The target is a DUF4303 domain-containing protein from Burkholderia.

Target sequence: MNTQDLIEHIAQATAAVFSALKSEHPDEHFYAFALYTDSSAMSVLAAGNSEQALEDILKNADDRSPESDAYYRWASSEWAYEAFHGAEFKGVSKIVRESPDRSNFSKFKADVHAAMIAALRKVDAGGVFGTGADRENIIIFVTITDDDNAEQLENDSAKLLNSPAAYQRFLNRYDVTGS

Starting binder: SFARAYRLYRSYEETGLTDDEATELFRRRFRFRSRRSPAAELSDEELDALLAFFKELYRRYRRRR

The predicted pose of the binder on its target:
Amino acid sequence: MNTQDLIEHIAQATAAVFSALKSEHPDEHFYAFALYTDSSAMSVLAAGNSEQALEDILKNADDRSPESDAYYRWASSEWAYEAFHGAEFKGVSKIVRESPDRSNFSKFKADVHAAMIAALRKVDAGGVFGTGADRENIIIFVTITDDDNAEQLENDSAKLLNSPAAYQRFLNRYDVTGS
Amino acid sequence: SFARAYRLYRSYEETGLTDDEATELFRRRFRFRSRRSPAAELSDEELDALLAFFKELYRRYRRRR
């Protein structure tokens, strides 16, 4: 598989989707944006969430414990803008589905995850996620919808993609007992 | 909500998956997310019926907007 070509396709789709997210929801403050795939690597899609969308989710939740609030804040499957503008990923998803490299699937899957991370880095380098304080206020990461190891990928990708301070807050996202 | 479930299914189709492929990913994701509850015991047939119900419901309500 041509990894650079995959990175470029993901980056173009990612930039288009995040730009659409911001333009369609200009009054919202986005705190997270993620790329995700499934355990069979059949597609790549994006998800995002804002503080305003989170508040709406939380006010309708049955459980308002700190544990539940942290779950809704960080579980991309619960986010308001999961699978936003999925058609932008049509080319990416065709590439991964049709790749002959799928025959060595363990390596292929790792390569797809690496390409998703590299694409987010490329988009970030272009200023799409903002600069300065605006960039610090949004966490970007990679996840998987149906894999028990998703949290490890989330942590590893967030470490590579965000400032050390932002990463440390993300790493501790489920530690709601605080001292 | 049913609107979120249908939107997610549509996203898979929009990325070029066939209906069968999108349905399989919908089932897998649903089972993974619900595996901590008794609802995780739904059969493939029950999940397909649930998906079909969401497709029809969304189609009806979208026309009324």

All structures and binding outcomes here come from computation, not from experimental measurement.

## Trial 1

Problem: What does T15L, in the binder's first helix, do?

Solution: It gives a large predicted gain and enters the working design. T15 touches target L45 and hydrogen-bonds through its backbone to R97. Leucine keeps both and adds target S43, F89 and S93, so longer reach probably helps. Binder R36 and S37 also gain contacts.

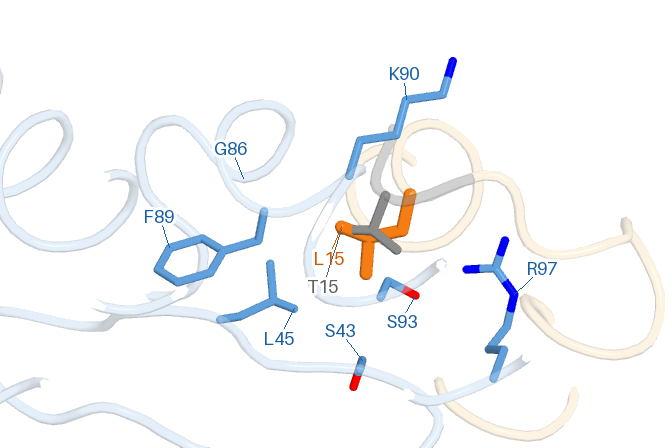
T15L near target S43, L45, F89 and S93, with the old side chain gray, the new one orange and target residues blue. The close-ups each come from a single predicted structure, whose polar contacts are dashed; the text counts only contacts that most of the models share.

## Trial 2

Problem: How does R29Y, in the second helix, fare?

Solution: Predicted binding is about the same, so R29 stays. Tyrosine keeps target S77 and T145 and replaces the E82 salt bridge with packing and a hydrogen bond. A positive charge seems dispensable here.

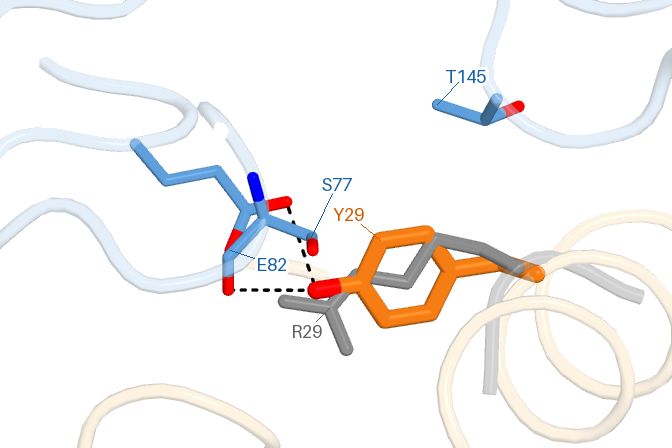
R29Y beside target S77, E82 and T145.

## Trial 3

Problem: What follows from G16T/F32Y, in the connecting loop and second helix?

Solution: The pair is computed to be strongly unfavorable and is dropped. Position 16 grazes target R97 either way. Y32 loses target T145 but hydrogen-bonds to D148, while binder L15 loses target S43. These small shifts hardly explain the loss.

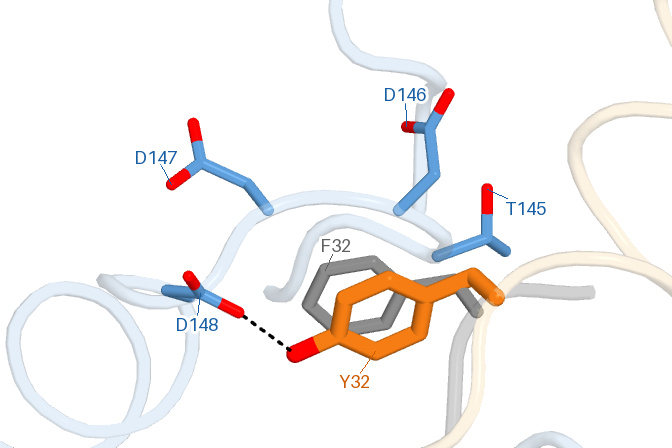
F32Y beside target T145, D146, D147 and D148.

## Trial 4

Problem: Does R4K, early in the first helix, matter?

Solution: Predicted binding barely moves, and R4 stays. Lysine gives up target E78 but gains a salt bridge to E82 and a hydrogen bond to the S77 backbone, apparently an even trade.

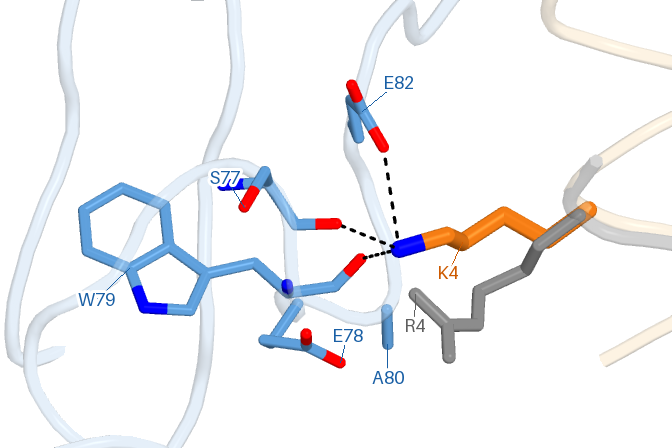
R4K near target S77, E78, W79, A80 and E82.

## Trial 5

Problem: What about R7F/S37T, in the first helix and just past the second?

Solution: This is a far poorer predicted binder and is discarded. No reliable pose emerges, so its contacts are unknown. Phenylalanine cannot supply R7's side-chain hydrogen bonds to the backbone of target A80 and E82, but replacing S37, beside target Y71, may also contribute.

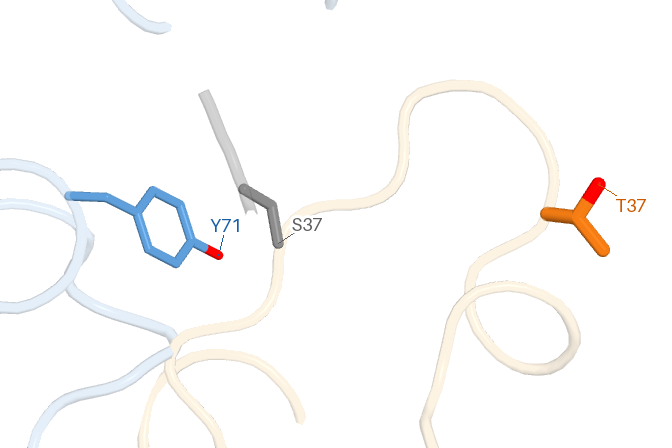
S37T near target Y71, with the variant overlaid on the earlier pose.

## Trial 6

Problem: How does R36F, ending the second helix, compare?

Solution: It is predicted to impair binding sharply, so R36 stays. Arginine contacts target Y71 and Y174 and pairs with E151, whereas phenylalanine only brushes Y71. Binder R7, S37 and P38 lose contacts too. A rigid, nonpolar ring may suit this site poorly.

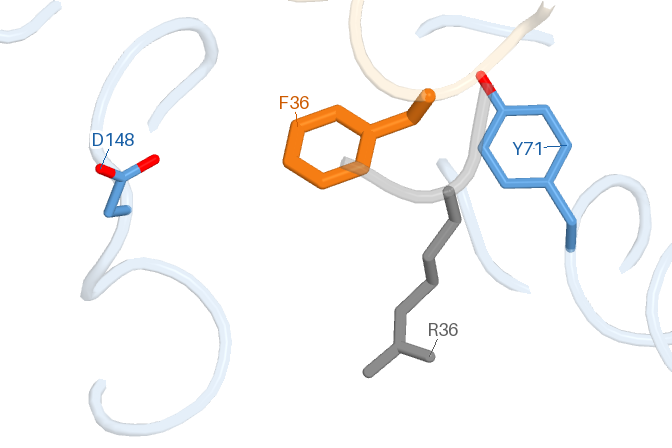
R36F near target Y71 and D148, with the old binder overlaid on the new pose.

## Trial 7

Problem: What does D19E/S37N, at opposite ends of the second helix, do?

Solution: The pair is predicted to improve binding, and both edits are kept. Position 19 has no lasting target contact either way. N37 retains target Y71, and its amide adds hydrogen bonds to Y72 and E78, a plausible but unisolated cause. Binder R36 loses its salt bridge but hydrogen-bonds to target Y174.

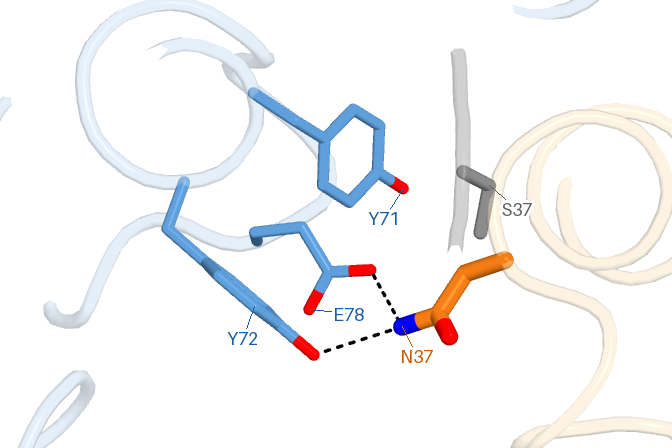
S37N beside target Y71, Y72 and E78.

## Trial 8

Problem: How does Y12Q/L17F, in the first helix and connecting loop, fare?

Solution: A large predicted loss rules it out. In the working design, Y12 rests against target L45 and L17 against R97. The variant has no dependable pose, so lost aromatic packing at 12 and crowding at 17 are only possibilities.

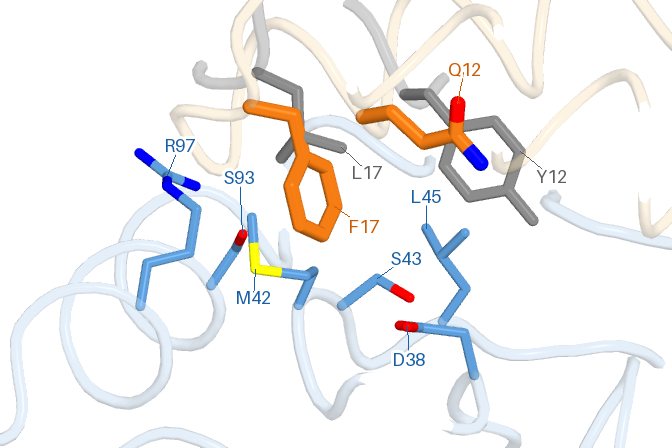
Y12Q/L17F overlaid on the earlier pose, near target M42, L45 and R97.

## Trial 9

Problem: What happens with R4K/L8V, both in the first helix?

Solution: The combination is computed to be favorable and joins the working design. K4 gives up target E78, keeps the E82 salt bridge and adds a hydrogen bond to the W79 backbone. V8 touches target E82, as leucine does. R4K alone is neutral in trial 4, hinting that the smaller valine matters, but the background differs.

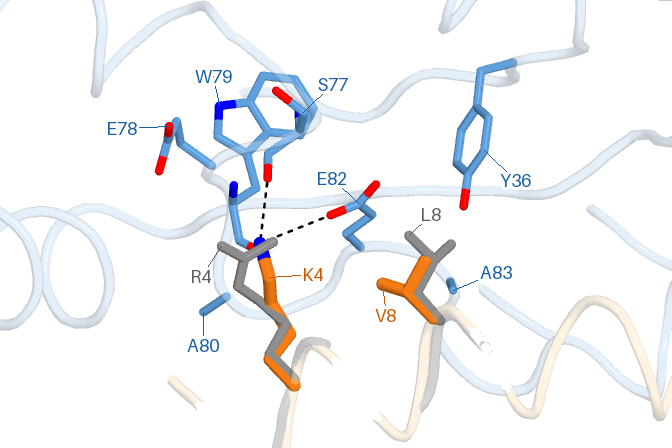
R4K/L8V near target S77, E78, W79, A80 and E82.

## Trial 10

Problem: What is the effect of K4M/S11A, in the same helix?

Solution: Predicted binding is greatly impaired, and neither edit is kept. Uncharged methionine loses lysine's salt bridge and hydrogen bonds, scarcely reaching target E82, while binder N37 loses its hydrogen bonds too. A11 still touches target L45, making position 4 the likelier cause.

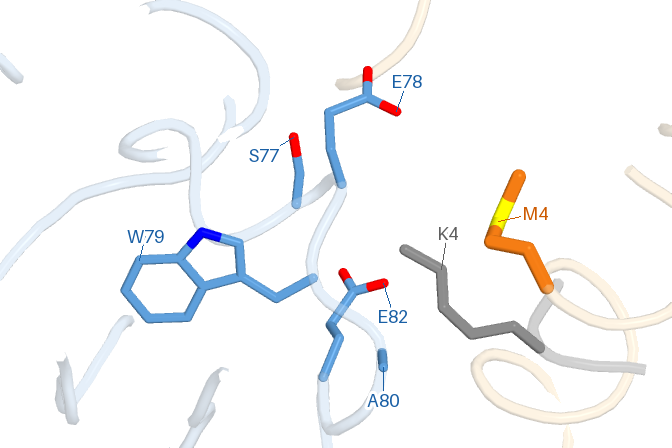
K4M near target S77, W79, A80 and E82.

## Trial 11

Problem: How does R29H/R36Q, in the second helix, compare?

Solution: It is a predicted tie, leaving the working design unchanged. H29 touches target S77 and T145 and hydrogen-bonds to E82 in place of the salt bridge. Q36 keeps target Y71 but loses Y174. Neither arginine appears essential.

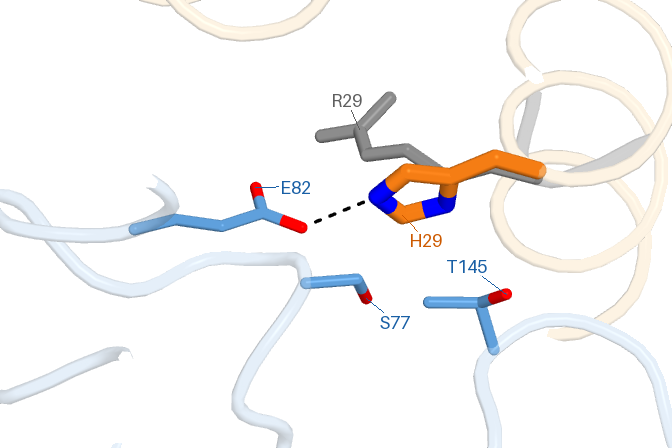
R29H beside target S77, E82 and T145.

## Trial 12

Problem: What does R7E/F32G, one edit per helix, do?

Solution: The result is a much poorer predicted binder, which is dropped. E7 loses arginine's hydrogen bonds to the target backbone, and glycine, lacking a side chain, abandons target D146, D147 and D148. Binder R28 also loses its salt bridges to target D38 and D146. Either edit could be responsible.

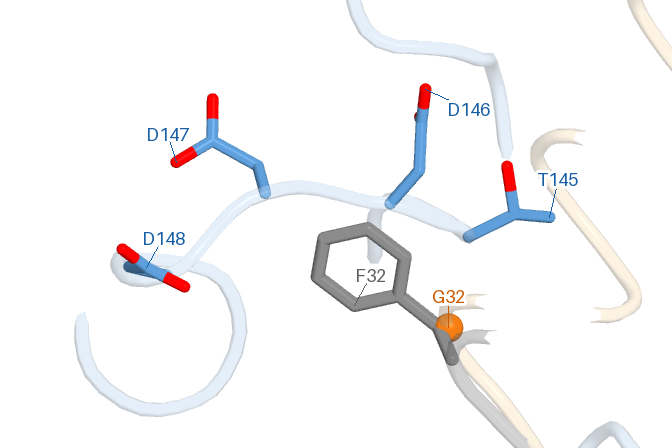
F32G near target T145, D146, D147 and D148.

## Trial 13

Problem: What about F32K, in the second helix?

Solution: Predicted binding holds level, and F32 stays. Lysine loses target D148 but still lies against D146 and D147, adding hydrogen bonds to the backbone of I144 and D147. Its long chain apparently substitutes for the ring.

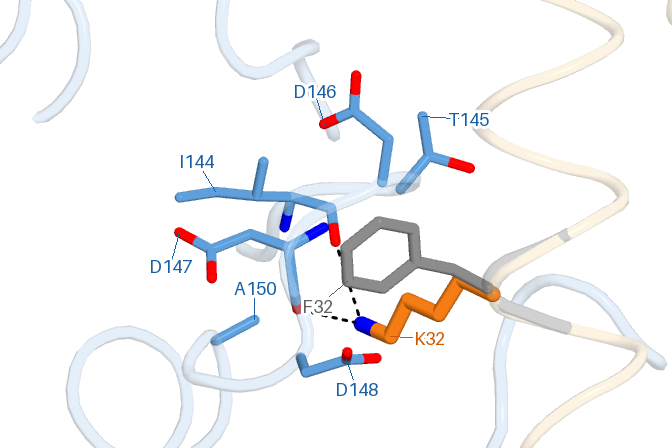
F32K near target I144, D146, D147 and D148.

## Trial 14

Problem: How does R29Y/R36E, in the same helix, fare?

Solution: The pair is computed to be neutral and is not adopted. Y29 again packs against and hydrogen-bonds to target E82. E36 keeps target Y71 but loses Y174. Even reversed charge seems acceptable at 36, suggesting that flexibility or polarity matters more.

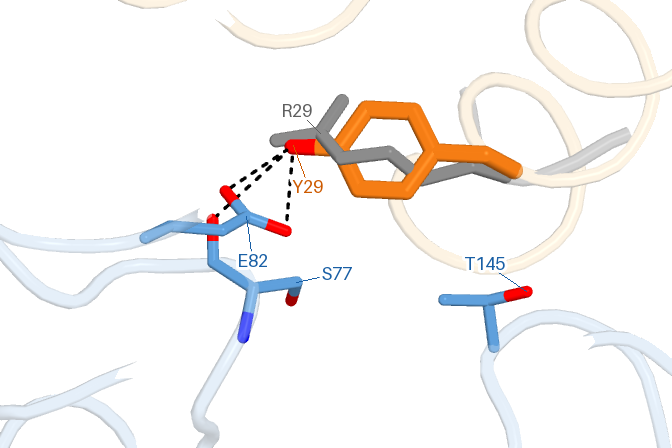
R29Y beside target S77, E82 and T145.

## Trial 15

Problem: Does R33H, also in the second helix, matter?

Solution: There is no clear predicted change, so R33 stays. Histidine keeps touching target S77 and E78, and its hydrogen bonds to both seem to offset the lost E78 salt bridge.

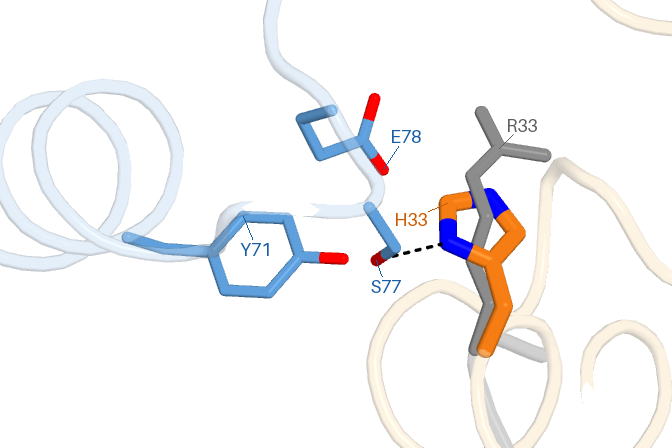
R33H near target Y71, S77 and E78.

## Trial 16

Problem: What follows from L15E/R29H, one edit per helix?

Solution: Predicted binding is comparable, and the working design stands. E15 keeps leucine's contacts and adds hydrogen bonds to target S43 and the V44 backbone, while H29 again hydrogen-bonds to target E82. Reach may count for more than hydrophobicity at 15.

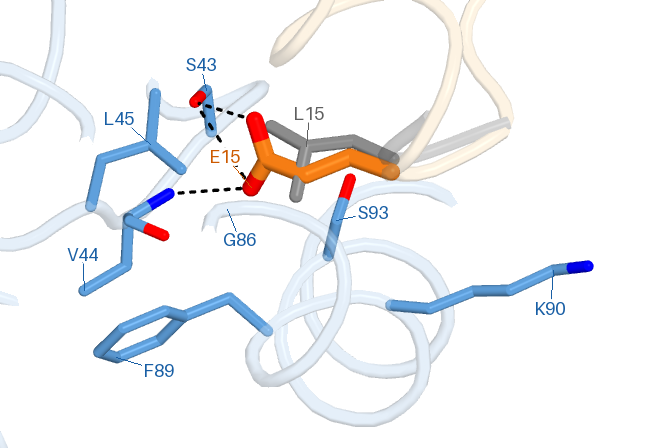
L15E near target S43, V44, L45, F89 and S93.

## What the target wants

The best design, from trial 9, carries R4K/L8V/T15L/D19E/S37N and is a far better predicted binder than the start.

Final binder: SFAKAYRVYRSYEELGLTEDEATELFRRRFRFRSRRNPAAELSDEELDALLAFFKELYRRYRRRR

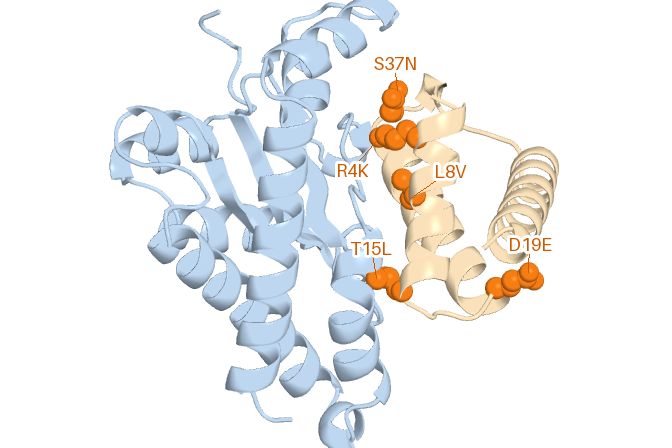
The final complex, with the target pale blue, the binder pale orange and side chains that differ from the start as orange spheres.

On the binder's first helix, the predictions favor a side chain at 15 long enough to span target S43, L45, F89 and S93, the clearest single-edit gain. They also favor a basic residue at 4 and arginine at 7, bonding to the target loop around A80 and E82, with valine alongside at 8.

On the second helix, binder R28 and R35, never varied, pair with target aspartates. Position 32 accepts phenylalanine or lysine against target D146 and D147. Positions 29 and 33 tolerate other hydrogen-bonding side chains, and 36 appears to prefer a flexible polar one. Just beyond, asparagine at 37 reaches target Y72 and E78.

The predictions argue against phenylalanine at binder position 36. Less certainly, because these edits come in pairs, they discourage removing the charge at 4, replacing R7 or S11, placing glycine or tyrosine at 32 or threonine at 37, and disturbing Y12, G16 or L17.